The target is a DUF5666 domain-containing protein from unclassified Betaproteobacteria, and the sequence used may be a single domain of it. Nothing here is measured: every structure and every effect on binding is a computational prediction.

Target sequence: MKNLCAGFFAGALLFASAAVDAQTATRVRGTVSAFDGNVLSVKARDGNDVAVHVGDKTVIVFTQPIAIGDIRPGDFLGITSSKGADGTLTAFEVRRFPKPLNPGHRPFDGRDDQTMTNATVAAVVQGTKGRELTLTYNGSSQKILVPQGASISMLVPGERSQLVPGAIVNLTAAPDADGKLTARRIQVSKGDGKR

Starting binder: FISRHSKEYGRNVVKAIFETNGKDRKKIRKKLLELLEMVAIEFLVEPDYSDEEVDDLLDDLISSGKRHRERYGGDIEDFIFTAVDKAERLVSK

Predicted starting complex, target first:
């Protein structure tokens, strides 16, 4: 096994000609290739390798998959849905939140065929195409179909031991005073063996 | 890449700045507070920021948004990332 390490700063001199902010974070999504306890090596989705330091102030969160059967009345969800021609909302991402936040139902990403719904589960009904949730927000309700292919998860506190080869990470990082790219927040998920 | 949730809340702040030309501080501030709460949930932390810190960030975002609009017009995507990043810094200070 070959140790191709840690010295790959890749000439990452930061020349920000952005007029907005000198501290803009770098965002990386990819697969962990190695972690030595200090430096996390990530194979980014664009094919580039990135090394970031994981410090004692780095926040690590874990994306815990949850089954639709674990969704219960009273849960607060954030749901991103596609809106079909007949008006049917079909979820493609469901996130369970620990508490209510900004209940509502609104267009998502500037598109009128996608919605974001932040709401409390009132009912769960098993249907022929998946489970149908009845969601309530601000005295209104919305029905959303959650098919088997929908991504369903919650965020829980993560651990450095979860930064193993094959894990999927979404992270934000910024240079420290020495120019070393240091992670602010790492959201880690178990890899499924695919990339 | 930012989460869909944080991005959407960041977009609401930026749209409020651009649609009101930075003049409706009350509306923009409400959207900023929503973004800060979303980020706090994403970081799994309790919010710990003062009204003064929120107002300082609000002033910074309005000023930066006006400059961004003058330079880039209606292309808001980079400014959305900027707004989210500044909110993350306040939440995680």
């Amino acid at each position: 096994m070959k140790n191709l390490c840690a010295g790959f700063f890749a000439g990452a001199l930061l020349f920000a000609s952005a007029a907005v902010d000198a501290q803009t974070a770098t965002r990386v999504r990819g697969t962990v290739s190695a972690f030595d306890g200090n430096v996390l090596s990530v194979k980014a989705r664009d094919g580039n390798d990135v090394a970031v330091h994981v410090g004692d102030k780095t926040v690590i969160v874990f994306t815990q998959p949850i089954a639709i059967g674990d969704i219960r009345p009273g849960d607060f969800l954030g749901i991103t849905s596609s809106k079909g021609a007949d008006g049917t909302l079909t979820a493609f991402e469901v996130r369970r939140f620990p508490k209510p936040l900004n209940p509502g139902h609104r267009p998502f990403d500037g598109r009128d065929d996608q919605t974001m719904t932040n709401a409390t589960v009132a009912a769960v009904v098993q249907g022929t195409k998946g489970r149908e949730l009845t969601l309530t927000y601000n005295g209104s309700s919305q029905k959303i179909l959650v098919p088997q292919g929908a991504s369903i998860s919650m965020l829980v506190p993560g651990e450095r031991s979860q930064l193993v080869p094959g894990a999927i990470v979404n992270l934000t990082a910024a240079p420290d005073a020495d120019g070393k790219l240091t992670a602010r927040r790492i959201q880690v998920s178990k890899g499924d063996g695919k990339r | 890449f930012i989460s869909r949730h944080s991005k959407e809340y960041g977009r609401n702040v930026v749209k409020a700045i651009f649609e009101t030309n930075g003049k409706d501080r009350k509306k923009i501030r409400k959207k900023l507070l929503e973004l800060l709460e979303m980020v706090a949930i994403e970081f799994l932390v309790e919010p710990d920021y003062s009204d003064e810190e929120v107002d300082d960030l609000l002033d910074d975002l309005i000023s930066s948004g006006k400059r961004h609009r003058e330079r880039y017009g209606g292309d808001i995507e980079d400014f959305i990332f900027t707004a989210v990043d500044k909110a993350e810094r306040l939440v995680s200070k």

The binder is a helical minibinder of 93 residues. Its helix 1 lies across the target's strands and neighbouring loops, from Gly78 and Glu93 to Phe108 and Asp109. Helix 2 runs along the target's loop at Phe97 and Leu101, and just beyond it, binder Leu44 rests against Val61, Leu155, Val156 and Pro157. Helix 4 faces the target's Arg27 and Arg184. Each variant is built on the incumbent, the best design so far, and compared with it.

## Position 43

The replacement p.Phe43Pro falls at the end of binder helix 2, where Phe43 lies against the target's Arg185. On a quick pass, the model suggests it hurts binding badly, and the starting design stays. No reliable pose emerges, so there are no new contacts to read. Proline removes the aromatic face and restricts the backbone, either of which could unsettle this corner.

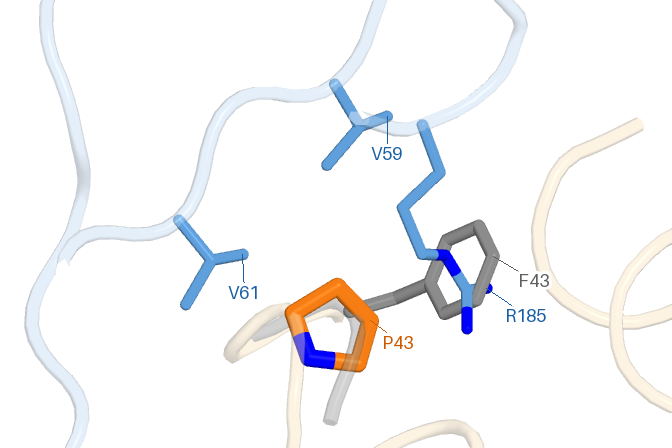
Close-up of p.Phe43Pro with target Val59, Val61 and Arg185; in close-ups the old side chain is gray, the new one orange and the target's residues blue. Throughout, dashed lines are the polar contacts of just the one model drawn; the discussion ignores those that don't recur across predictions.

## Position 5

In binder helix 1, p.His5Phe replaces a histidine that touches target Gly78, Phe97 and Met116. The predicted effect on binding is positive, and this variant becomes the incumbent. Phe5 keeps those neighbours and also reaches Glu93 and Arg95. A slightly larger, nonpolar ring probably fills this largely hydrophobic site better and has no polar atoms to satisfy.

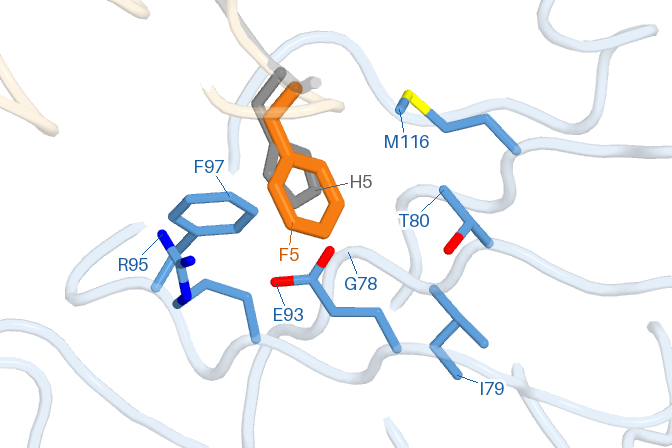
Close-up of p.His5Phe with target Gly78, Glu93, Arg95, Phe97 and Met116.

## Position 42

Next is p.Glu42Trp in helix 2. Binder Glu42 forms a salt bridge with target Arg95, touches Leu155 and hydrogen-bonds to Arg185 through the backbone. The binder bearing tryptophan is predicted to engage the target far less tightly than the incumbent does, and is set aside. The model cannot place it with confidence. Losing the charge that pairs with Arg95 is a likely cause, perhaps compounded by the ring's bulk.

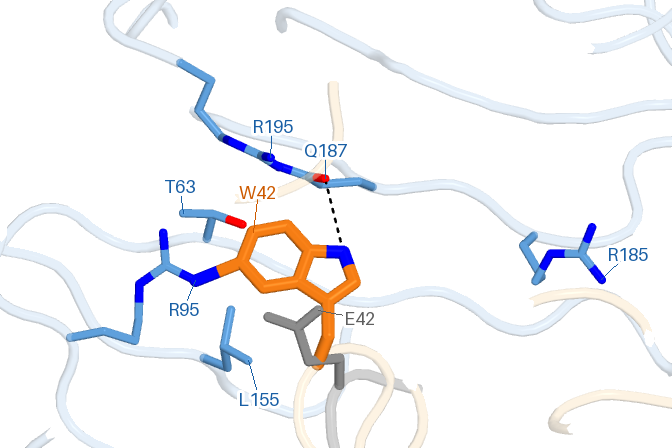
Close-up of p.Glu42Trp with target Arg95, Leu155, Arg185 and Gln187.

## Positions 5 and 42

The variant p.Phe5Tyr + p.Glu42Arg changes both the binder ring seated by target Gly78, Phe97 and Met116 and the glutamate paired with Arg95. It behaves in the model as a severely compromised binder and is dropped. There is no dependable pose. Arginine would bring positive charge toward Arg95, while tyrosine might bury a hydroxyl, but the blame cannot be divided between them.

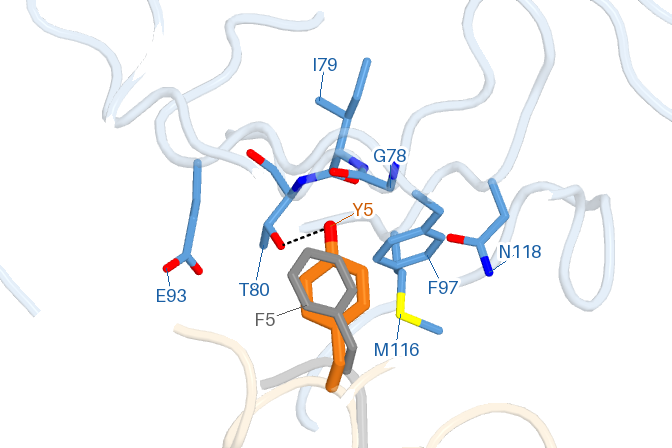
Close-up of p.Phe5Tyr with target Gly78, Thr80, Glu93, Phe97 and Met116.

## Position 11

The replacement p.Arg11Asn alters a helix 1 arginine that lies against target Asp109 and forms a salt bridge with it. This sequence is expected to bind more loosely, so Arg11 stays. Asn11 makes no lasting contact with the target, presumably being too short and lacking the charge to hold the aspartate.

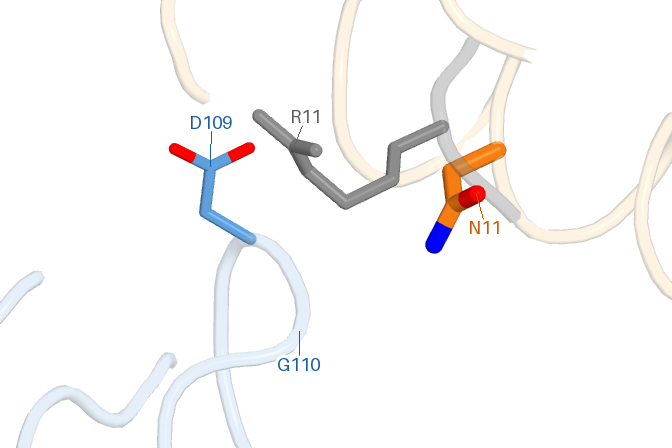
Close-up of p.Arg11Asn with target Asp109 and Gly110.

## Positions 5 and 56

In p.Phe5Met + p.Asp56Glu, the first replacement removes the ring touching target Gly78, Glu93, Arg95, Phe97 and Met116. The second is in binder helix 3, where Asp56 has no regular target contact. At first look, the pair is predicted to hurt binding greatly, and neither is kept.

Met5 retains Gly78, Phe97 and Met116 and adds Ile79, but loses Glu93 and Arg95. Binder Ile41 also loses touch with target Pro98, while Glu56 stays off the interface. A flexible chain may fill the site less well than a flat ring, though the methionine is not tested alone.

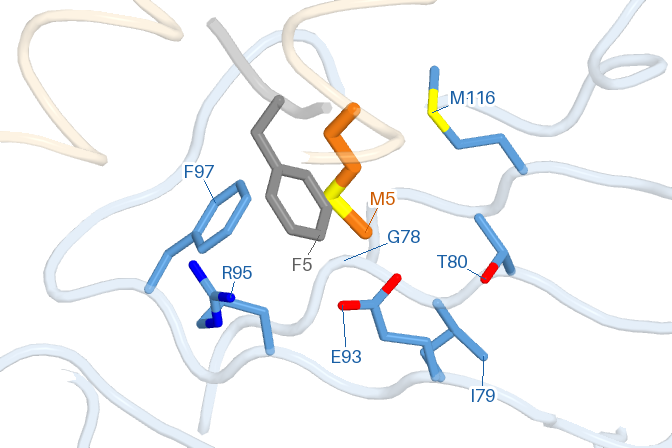
Close-up of p.Phe5Met with target Gly78, Ile79, Glu93, Arg95, Phe97 and Met116.

## Position 88

On binder helix 4, p.Glu88Ser replaces the salt-bridge partner of target Arg27. The computed effect on binding is negative, and the incumbent stands. Ser88 has no persistent contact with the target. This arginine-rich surface seems to prefer a side chain with reach and negative charge.

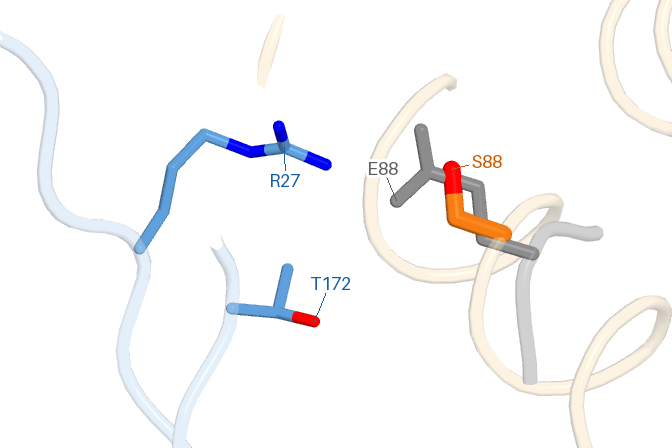
Close-up of p.Glu88Ser with target Arg27 and Thr172.

## Position 3

The replacement p.Ser3Asn sits in the binder's N-terminal loop, where serine makes no consistent target contact. The binder bearing it is modelled as engaging the target less tightly than the incumbent, so Ser3 remains. Asn3 does gain a hydrogen bond to target Gln187, and the contacts therefore leave the decline unexplained.

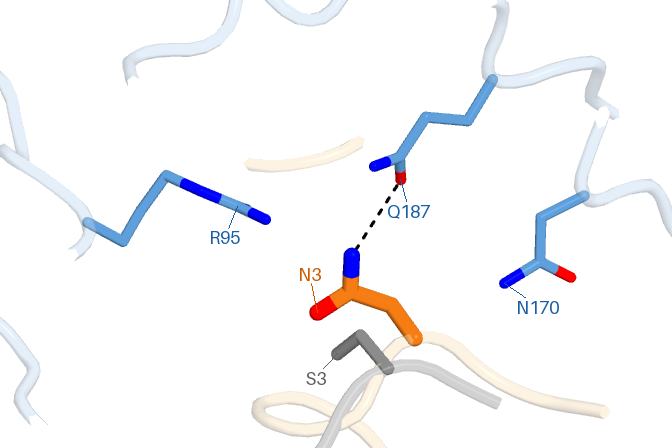
Close-up of p.Ser3Asn with target Arg95, Asn170 and Gln187.

## Position 38

In helix 2, p.Met38Glu replaces a methionine nestled against target Phe97 and Leu101. The variant behaves as a much poorer binder in the prediction and is discarded. Glu38 touches only Leu101, and binder Phe5 loses Phe97 as well. A carboxylate probably disrupts the hydrophobic cluster that helices 1 and 2 form around that target ring.

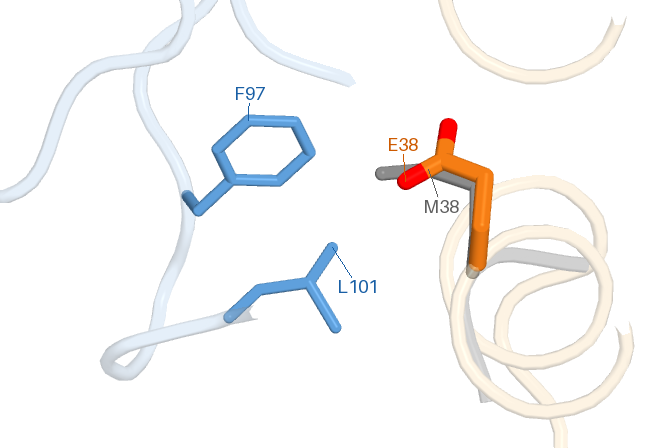
Close-up of p.Met38Glu with target Phe97 and Leu101.

## Position 1

At the binder's N-terminus, p.Phe1His replaces a ring that rests on target Arg29 in the incumbent. The sequence containing it is predicted to bind more tightly and becomes the incumbent.

His1 lies against target Ile168 instead, and binder Ile2 takes up the contact with Arg29. Binder Val45 now meets target Arg185, and binder Arg89 no longer sits near the like charge of target Arg184. The benefit may come from this wider resettling as much as from histidine itself.

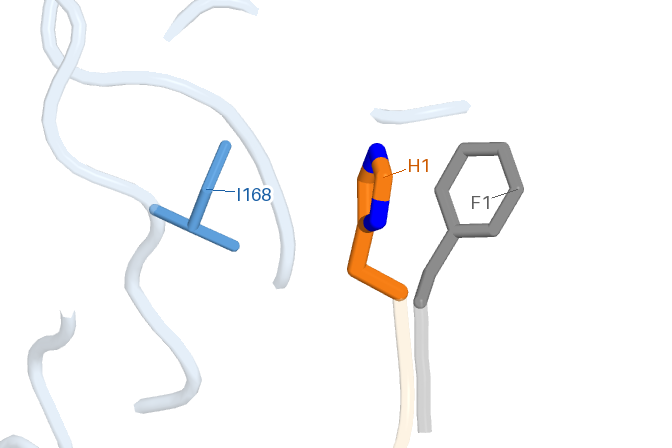
Close-up of p.Phe1His with target Ile168, the old binder laid onto the new pose.

## Position 88 again

The replacement p.Glu88Lys reverses the charge of a helix 4 residue that now lies along target Arg27, forms a salt bridge with it and hydrogen-bonds to Asn170. A quick reading of the prediction suggests serious harm to binding, so Glu88 stays. Lys88 touches Arg185 instead, and binder Ile2 loses target Arg29. Serine only removes the attraction, whereas lysine presumably adds repulsion among the arginines, which fits the larger decline.

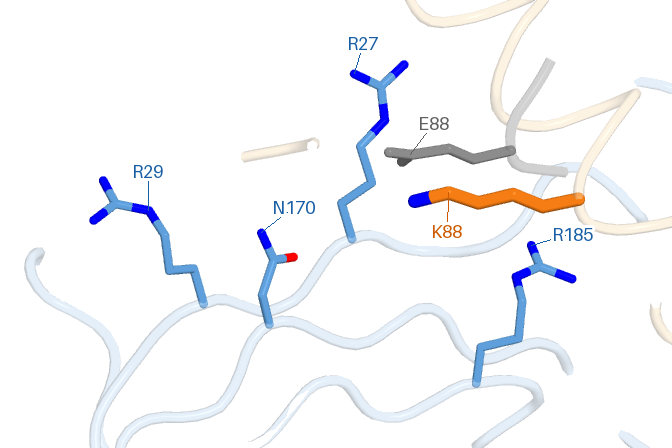
Close-up of p.Glu88Lys with target Arg27, Arg29, Asn170 and Arg185.

## Position 8

In helix 1, p.Glu8Asp shortens a side chain that touches target Phe108 and Met116 and hydrogen-bonds to the backbone of Asp109. Its predicted effect on binding is negative, and it is not carried forward.

Asp8 keeps Phe108 and Met116 but trades the backbone bond for a salt bridge with target Arg106. Binder Tyr9 gains contact with target Leu101 and loses its hydrogen bond to Asn118. Glutamate's extra length seems to matter for reaching the loop backbone, and the new ion pair apparently does not compensate.

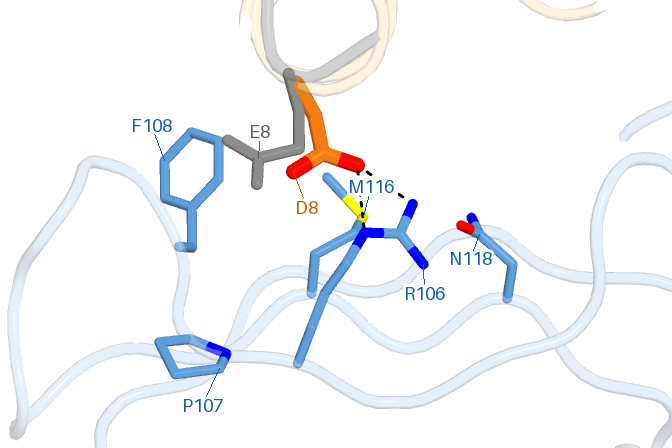
Close-up of p.Glu8Asp with target Arg106, Phe108, Met116 and Asn118, the old binder laid onto the new pose.

## Position 8 again

With p.Glu8Ser, the same glutamate, set against target Phe108, Met116 and the Asp109 backbone, gives way to a small neutral residue. This binder is expected to engage the target much less tightly than the incumbent, and Glu8 is retained.

Ser8 still touches Phe108 and Met116 but has no bond to Asp109. Binder Tyr9 switches a hydrogen bond from target Asn102 to the Leu101 backbone, and binder Asp85 stops resting on target Arg27. Both shorter residues miss the Asp109 backbone, and serine may fare worse because it offers no salt bridge in exchange.

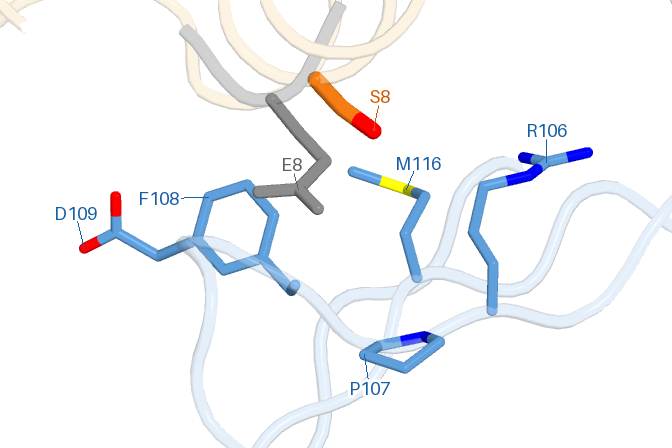
Close-up of p.Glu8Ser with target Arg106, Phe108, Asp109 and Met116.

## Positions 7 and 34

The variant p.Lys7Arg + p.Glu34Leu changes a helix 1 lysine that only grazes target Asp109 and a helix 2 glutamate lying against target Asn102. It behaves in the model as an improved binder and becomes the incumbent.

Arg7 forms a salt bridge with Asp109, which binder Arg11 also holds, and Leu34 keeps the contact with Asn102. The added ion pair could explain the gain, as could a nonpolar, helix-friendly leucine beside the target loop. Neither is tested separately.

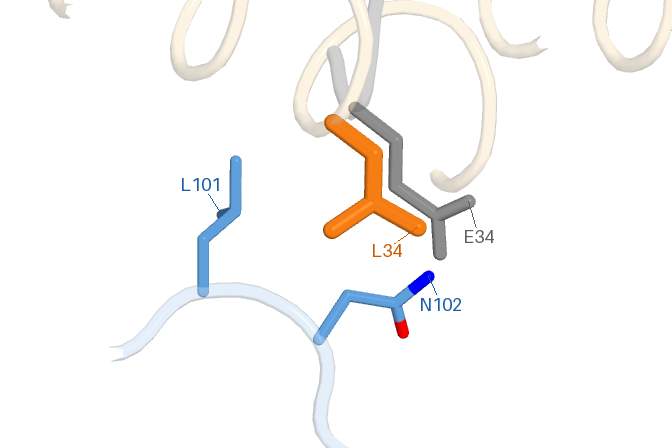
Close-up of p.Glu34Leu with target Leu101 and Asn102.

## Position 4

In helix 1, p.Arg4Phe replaces an arginine that lies against target Thr80, Phe92 and Phe108 and forms a salt bridge with Glu93. This sequence is predicted to bind far more loosely, so Arg4 stays.

The pose shifts, leaving Phe4 with no stable target contact. Binder Ser3 picks up a hydrogen bond to Glu93, while His1 and Ile2 lose target Ile168 and Arg29. Despite its aromatic walls, the site appears to need a long side chain with a positive tip.

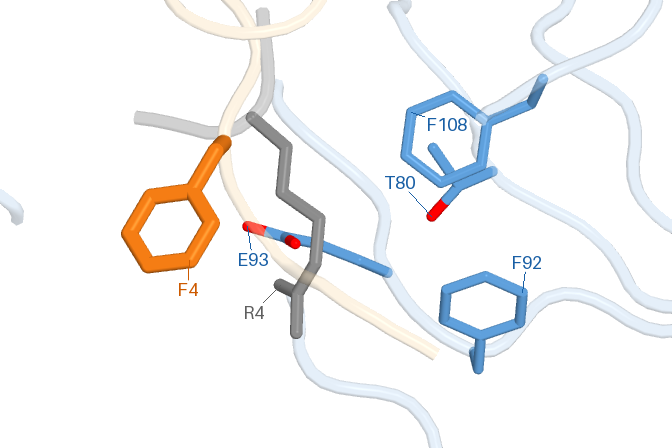
Close-up of p.Arg4Phe with target Thr80, Phe92, Glu93 and Phe108.

## What the target asks of a binder

The best design carries p.Phe1His + p.His5Phe + p.Lys7Arg + p.Glu34Leu. It is predicted to bind far better than the start, and its interface is modelled with confidence.

Final binder: HISRFSREYGRNVVKAIFETNGKDRKKIRKKLLLLLEMVAIEFLVEPDYSDEEVDDLLDDLISSGKRHRERYGGDIEDFIFTAVDKAERLVSK

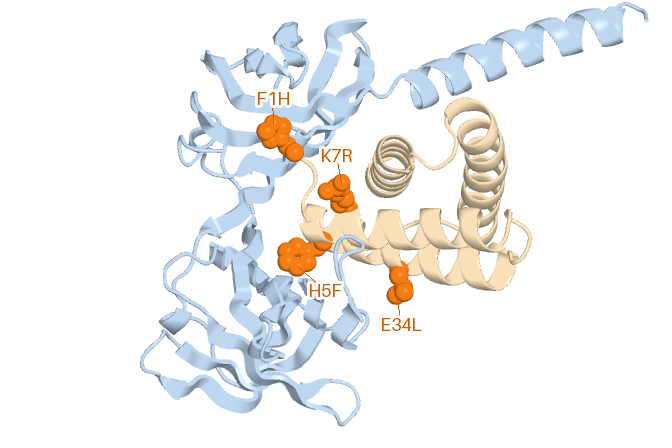
The whole final complex, with the target pale blue, the binder pale orange and the side chains that differ from the start as orange spheres.

The predictions favor a nonpolar core around target Phe97, with phenylalanine at binder position 5 and methionine at 38. Binder Ile41 and Leu44 extend the hydrophobic contact, though neither is varied here.

Around that core, they favor long side chains of matching charge. On helix 1, Arg4 pairs with target Glu93, Arg11 holds target Asp109, and Glu8 reaches that residue's backbone. Binder Glu42 meets target Arg95. Binder Asp85 and Glu88 face the basic strands, pairing in the final model with target Arg27 and Arg29 respectively. Histidine is preferred to phenylalanine at position 1, and Arg7 and Leu34 are supported only as a pair.

The predictions argue against proline at 43, a carboxylate at 38, aromatic rings at 4 or 42, shorter side chains at 8 or 11, and removing or reversing the charge at 88. As Asn3 and Asp8 show, a new polar contact does not by itself mean tighter predicted binding.